The target is a type II toxin-antitoxin system HicA family toxin from Chloroflexota, or possibly one domain of it.

Target sequence: MGQKEKIIAQIRQNPQKVTFSTLEKLLTWYQFDKRPGKGSHFIFKRRTASRTFRFTIVKPHGGRKYVSAEAVDEVLQAVDELEALGLGLQD

Starting nanobody, numbered sequentially along the chain: QVQLQESGGGLVMTGGSLRLSCAVSGRFLDALNVAWFRQAPGKEREFVSGMRWRDDSTYSADSVKDRFTISRDKTKNTVYLQMNSLKPEDTAVYYCAAVYGRGIGYILVPAMLAYWGQGTQVTVSS

Nothing here is measured: every structure and every effect on binding is a computed prediction.

## Round 1: Gly101 and Arg102

In the binder's CDR3, Gly101 grazes target Glu83, while Arg102 forms a salt bridge with Asp91, hydrogen-bonds to the Leu89 backbone and rests on Gln90. Do Gly101→Phe and Arg102→Leu impair binding?

Yes, predicted binding is impaired, and the starting design remains the reference, the best so far. The variant has no reliable pose. Leucine cannot make arginine's polar bonds, and phenylalanine may crowd the loop, but the two effects cannot be separated.

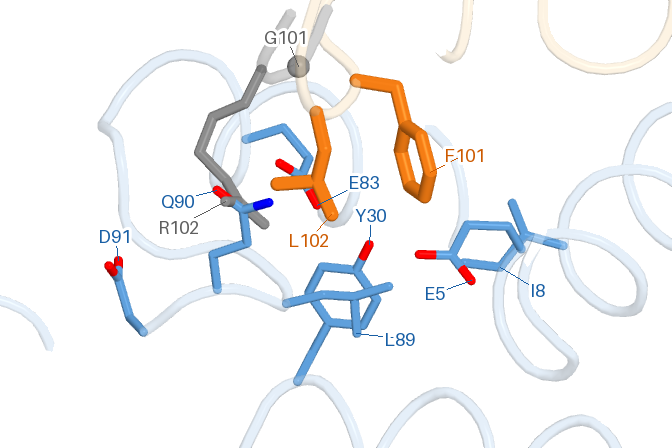
Gly101→Phe and Arg102→Leu near target Glu83, Leu89, Gln90 and Asp91, with old side chains gray, new ones orange and target residues blue. Throughout, dashed lines are the polar contacts of just the one model drawn; only those that persist from model to model count as bonds in the text.

## Round 2: Tyr100

CDR3's Tyr100 lies against Asp80, Glu83 and Ala84 on a target helix. Is Tyr100→Ser beneficial, detrimental or neutral?

It is predicted to be detrimental and is dropped. No convincing complex emerges, probably because serine is too small to cover the helix as the ring does.

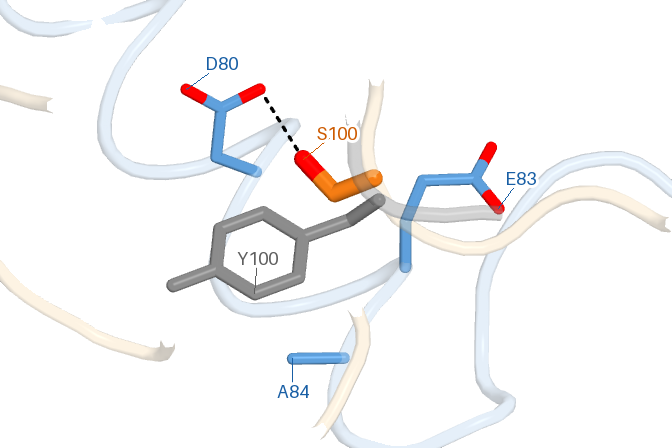
Tyr100→Ser beside target Asp80, Glu83 and Ala84.

## Round 3: Tyr106 and Tyr115

Also in CDR3, Tyr106 brushes target Glu5, and Tyr115 hydrogen-bonds to Asp80. Do Tyr106→Phe and Tyr115→Asp strengthen or weaken the complex?

They weaken it in the model, so the reference stands. The pose becomes uncertain. Aspartate could be repelled by Asp80, though the lost hydroxyl at 106 may also matter.

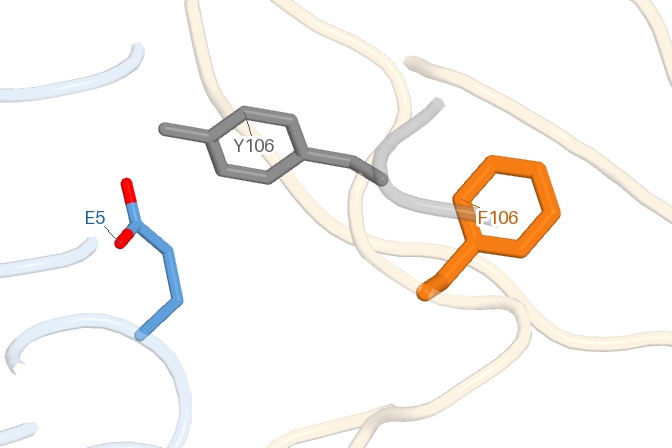
Tyr106→Phe near target Glu5, with the variant laid onto the reference pose.

## Round 4: Arg27 and Phe28

In the binder's CDR1, Arg27 has no stable contact, and Phe28 sits on target Glu81 and Ala84. What is the net effect of Arg27→Lys with Phe28→Met?

A net loss in binding is predicted, and neither is kept. The binder finds no dependable placement. Flexible methionine may be a poor substitute for a flat ring, although it is not tested alone.

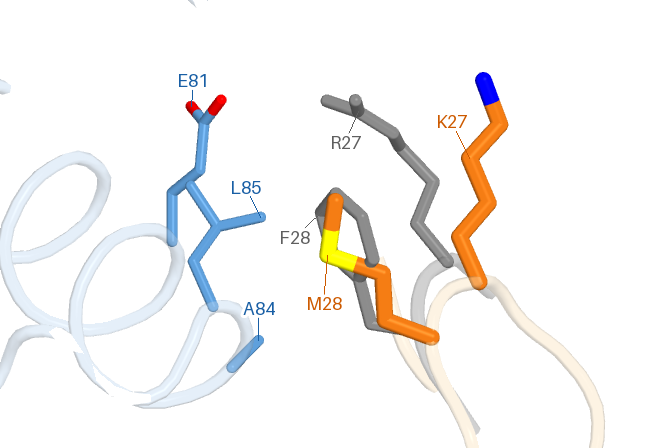
Arg27→Lys and Phe28→Met near target Glu81, Ala84 and Leu85.

## Round 5: Ala31 and Tyr100

CDR1's Ala31 touches target Ala84, which Tyr100 covers along with Asp80 and Glu83. Do Ala31→Val and Tyr100→Arg impair binding?

Yes, modelled binding suffers and the pair is discarded. No trustworthy pose results, even with a positive charge offered to these acidic residues. As with serine, losing the ring is a plausible cause, though valine could also crowd Ala84.

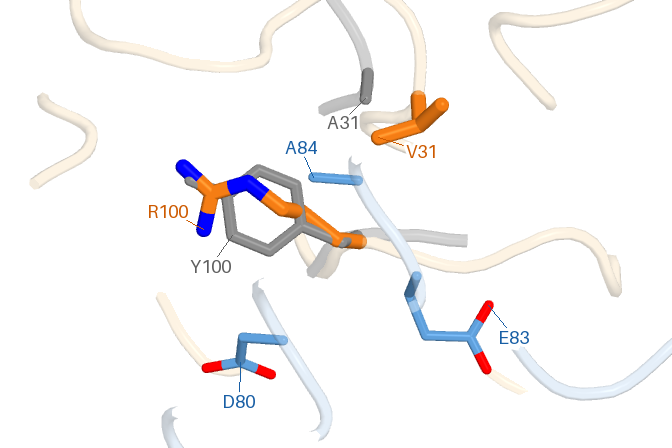
Ala31→Val and Tyr100→Arg beside target Asp80, Glu83 and Ala84.

## Round 6: Phe28, Ala111 and Ala114

Phe28 rests on target Glu81 and Ala84; in CDR3, Ala111 skims Ala9 and Gln13, and Ala114 leans on Arg12. Are Phe28→Glu, Ala111→Ser and Ala114→Asn together beneficial, detrimental or neutral?

The prediction is detrimental, leaving the reference unchanged. The complex cannot be placed with confidence. Glutamate facing Glu81 is a likely liability, but all three mutations make nonpolar side chains polar.

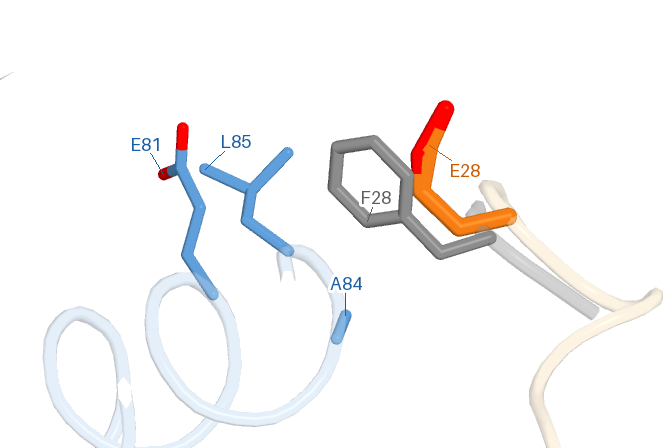
Phe28→Glu near target Glu81, Ala84 and Leu85, with the variant laid onto the reference pose.

## Round 7: Phe28, Ala111 and Leu113

Phe28 meets target Glu81 and Ala84, Ala111 lightly touches Ala9 and Gln13, and CDR3's Leu113 has no lasting contact. Do Phe28→Tyr, Ala111→Ile and Leu113→Met strengthen or weaken the complex?

They do neither appreciably in the prediction, and are not adopted. Tyr28 keeps the ring's contacts, reaches Leu85 and hydrogen-bonds to Glu81. Ile111 presses on Met1 and Ala9, and Met113 grazes Arg12. These added contacts bring no clear gain.

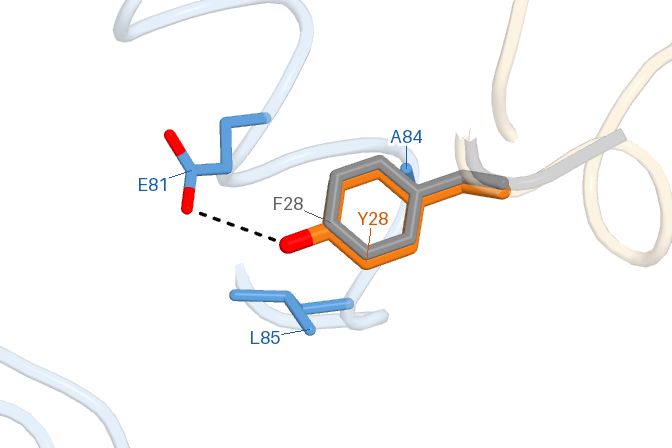
Phe28→Tyr against target Glu81, Ala84 and Leu85.

## Round 8: Phe28 and Arg102

Phe28 lies on target Glu81 and Ala84, while Arg102 holds Leu89, Gln90 and Asp91. What is the net effect of Phe28→Tyr with Arg102→His?

About no net effect is predicted, so the reference stays. Tyr28 again bonds to Glu81 and reaches Leu85, whereas His102 only brushes Glu83 and Asp91. A gain may offset a loss, or the salt bridge may simply matter little.

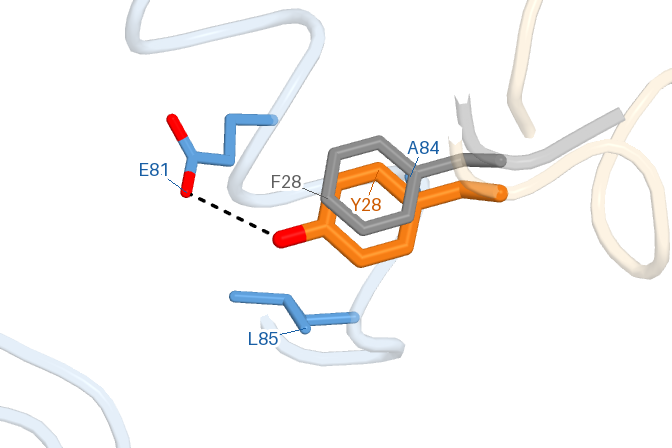
Phe28→Tyr alongside target Glu81, Ala84 and Leu85.

## Round 9: Arg102 and Ala111

Arg102 engages target Leu89 through Asp91, and Ala111 is just within reach of Ala9 and Gln13. Do Arg102→Met and Ala111→Leu impair binding?

Yes, binding is computed to be poorer, and both are set aside. There is no reliable pose to inspect. As in round 1, a nonpolar residue at 102 may suit the acidic surroundings badly, but Leu111 could be responsible instead.

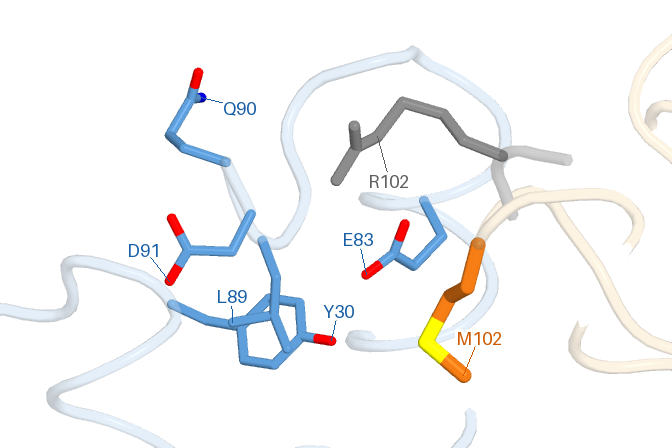
Arg102→Met near target Glu83, Leu89, Gln90 and Asp91.

## Round 10: Tyr106

Tyr106 makes only glancing contact with target Glu5. Is Tyr106→Arg beneficial, detrimental or neutral?

It is roughly neutral in the model and is not carried forward. Arg106 forms a salt bridge with Glu83, perhaps too exposed to water to add much.

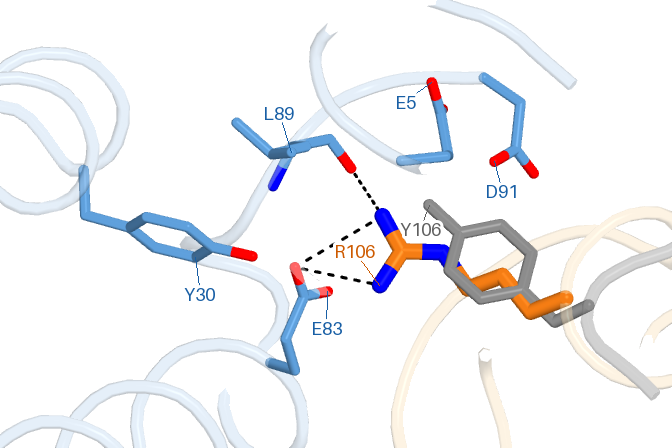
Tyr106→Arg near target Glu5 and Glu83.

## Round 11: Phe28, Gly103 and Gly105

Phe28 covers target Glu81 and Ala84, while Gly103 and Gly105 in CDR3 have no steady partners. Do Phe28→Tyr, Gly103→Thr and Gly105→Ser strengthen or weaken the complex?

They are predicted to strengthen it, and this variant becomes the reference. Tyr28 adds its Glu81 hydrogen bond and Leu85 contact, while Thr103 and Ser105 make no consistent contact. Since Tyr28 gives no net gain in earlier combinations, replacing the glycines may help by stiffening the loop, though no variant isolates this.

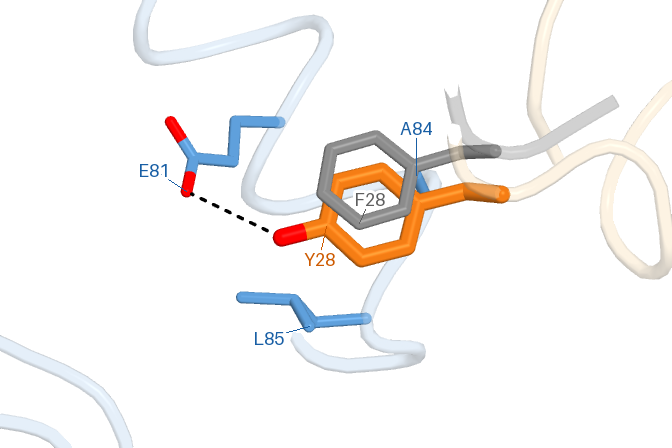
Phe28→Tyr next to target Glu81, Ala84 and Leu85.

## Round 12: Met112

CDR3's Met112 rests on target Met1 and Glu5. What is the net effect of Met112→Leu?

A net gain in binding is predicted, giving a new reference. Leu112 keeps those contacts and adds Ala9, while binder Ala111 settles against Gln13. Branched, less flexible leucine probably fits the target's first helix more snugly.

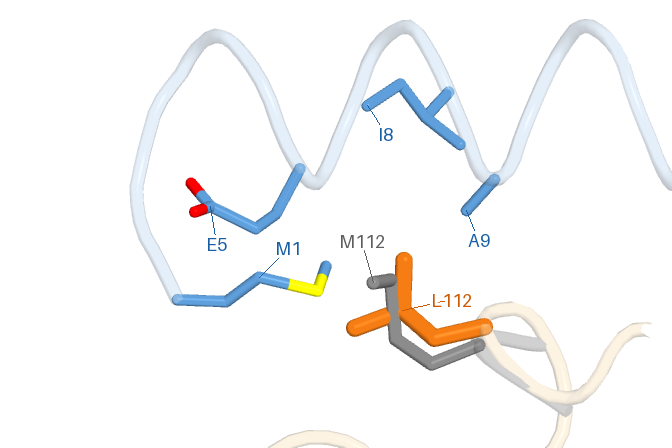
Met112→Leu among target Met1, Glu5, Ile8 and Ala9.

## Round 13: Val99 and Leu113

CDR3's Val99 has no regular target contact, and Leu113 now grazes Arg12. Do Val99→Ser and Leu113→Met impair binding?

No, predicted binding improves greatly, and both enter the reference. Ser99 stays clear of the target, and Met113 still only grazes Arg12. Elsewhere, binder Thr103 now lies against Glu5 and hydrogen-bonds to it, Ser105 meets Met1, and Tyr115 loses its bond to Asp80. This suggests that CDR3 resettles, though neither mutation can be credited alone.

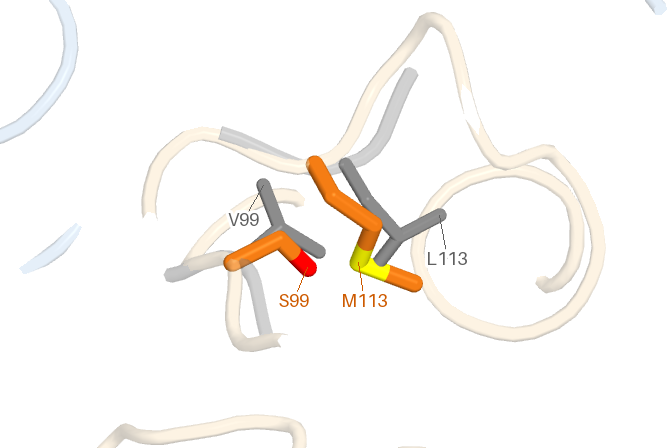
Val99→Ser and Leu113→Met, with no target residue close enough to be drawn.

## Round 14: Tyr28

Tyr28 hydrogen-bonds to target Glu81 and lies across it, Ala84 and Leu85. Is Tyr28→Gln beneficial, detrimental or neutral?

It is strongly detrimental in the prediction, so tyrosine stays. Gln28 retains only the Ala84 contact. Glutamine can donate hydrogen bonds too, but it apparently takes a ring to span this patch.

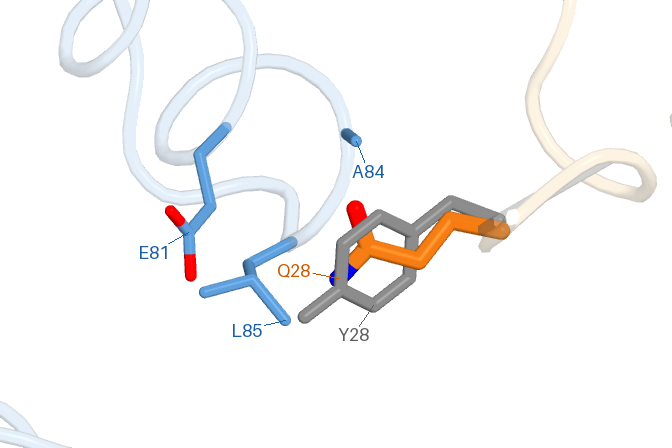
Tyr28→Gln beside target Glu81, Ala84 and Leu85.

## Round 15: Ile104 and Met113

CDR3's Ile104 has no persistent target contact, and Met113 skims Arg12. Do Ile104→Arg and Met113→Lys strengthen or weaken the complex?

They weaken the modelled complex greatly and are dropped. Arg104 finds no partner, and Lys113 still skims Arg12. Binder Tyr106 no longer packs against Glu5, while Tyr115 regains its bond to Asp80. The new charges may disturb the loop's shape, or Arg12 may repel the lysine.

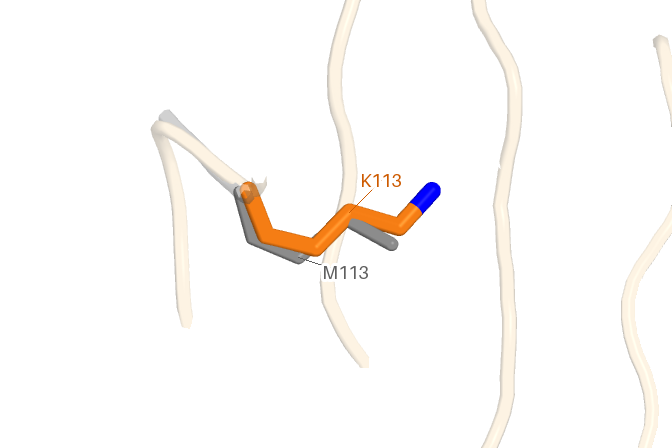
Met113→Lys, with no target residue near enough to be drawn.

## Round 16: Leu112

Leu112 now nestles among target Met1, Glu5, Ile8 and Ala9. What is the net effect of Leu112→Val?

A large net loss is predicted, and leucine is retained. Val112 reaches only Ala9. It is branched and hydrophobic too, but seems too short to fill the space.

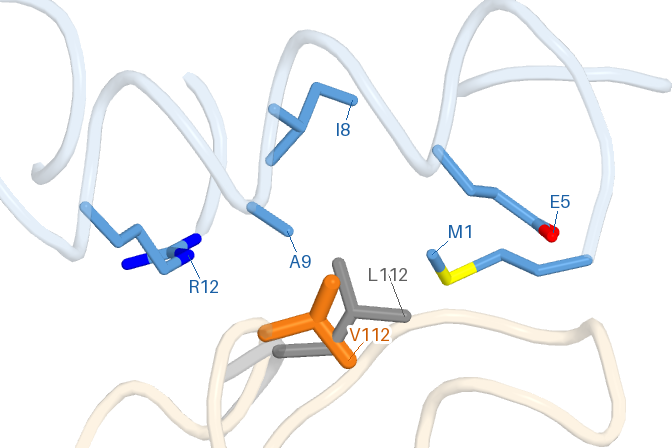
Leu112→Val near target Met1, Glu5, Ile8 and Ala9.

## Round 17: Arg102 and Ala114

In the current reference, Arg102 only brushes target Glu83 and Gly86, and Ala114 lightly touches Arg12 and Asp80. Do Arg102→Lys and Ala114→Phe impair binding?

Yes, predicted binding is severely impaired, and the reference holds. Lys102 makes the same faint contacts, while Phe114 presses on Arg12 and Asp80. The contacts do not explain the loss, though the bulky ring might push the binder out of position.

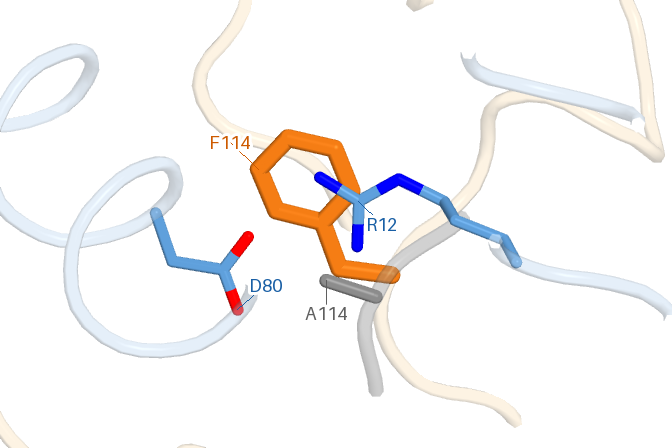
Ala114→Phe beside target Arg12 and Asp80.

## What the target wants

The best design comes from round 13 and carries Phe28→Tyr, Val99→Ser, Gly103→Thr, Gly105→Ser, Met112→Leu and Leu113→Met. It is predicted to bind far better than the start, with a confidently modelled interface.

Final sequence: QVQLQESGGGLVMTGGSLRLSCAVSGRYLDALNVAWFRQAPGKEREFVSGMRWRDDSTYSADSVKDRFTISRDKTKNTVYLQMNSLKPEDTAVYYCAASYGRTISYILVPALMAYWGQGTQVTVSS

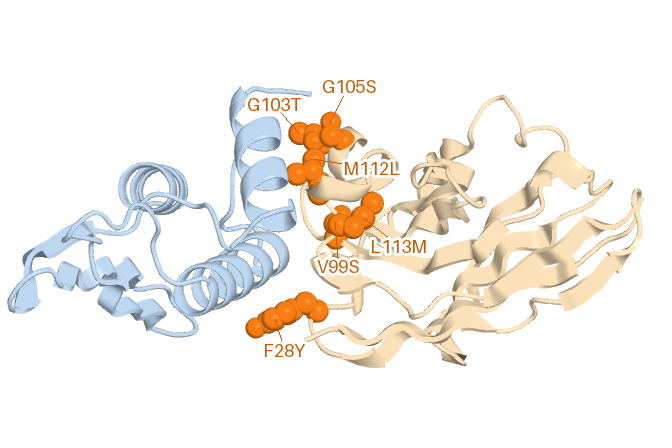
The whole final complex, with the target pale blue, the binder pale orange and side chains that differ from the start as orange spheres.

On the target helix spanning Asp80 to Leu85, the predictions favor aromatic rings: binder Tyr28, whose hydroxyl suits Glu81, and Tyr100. Beside them, small Ala31 touches Ala84, and Arg27 forms a salt bridge with Glu81.

At the target's N-terminal end, they favor leucine at binder position 112, set against Met1, Glu5, Ile8 and Ala9. Around it, the small hydroxyl-bearing Thr103 and Ser105 hydrogen-bond to Glu5, Tyr106 rests on Glu5, Val109 on Met1, and Ala111 on Ala9 and Gln13. Ser99 and Met113 are favored as a pair, probably for shaping CDR3.

The predictions argue against removing the ring at 28 or 100 and against shortening 112. On evidence from combined mutations only, they also disfavor nonpolar residues at 102, positive charges at 104 and 113, bulk at 114 and aspartate at 115.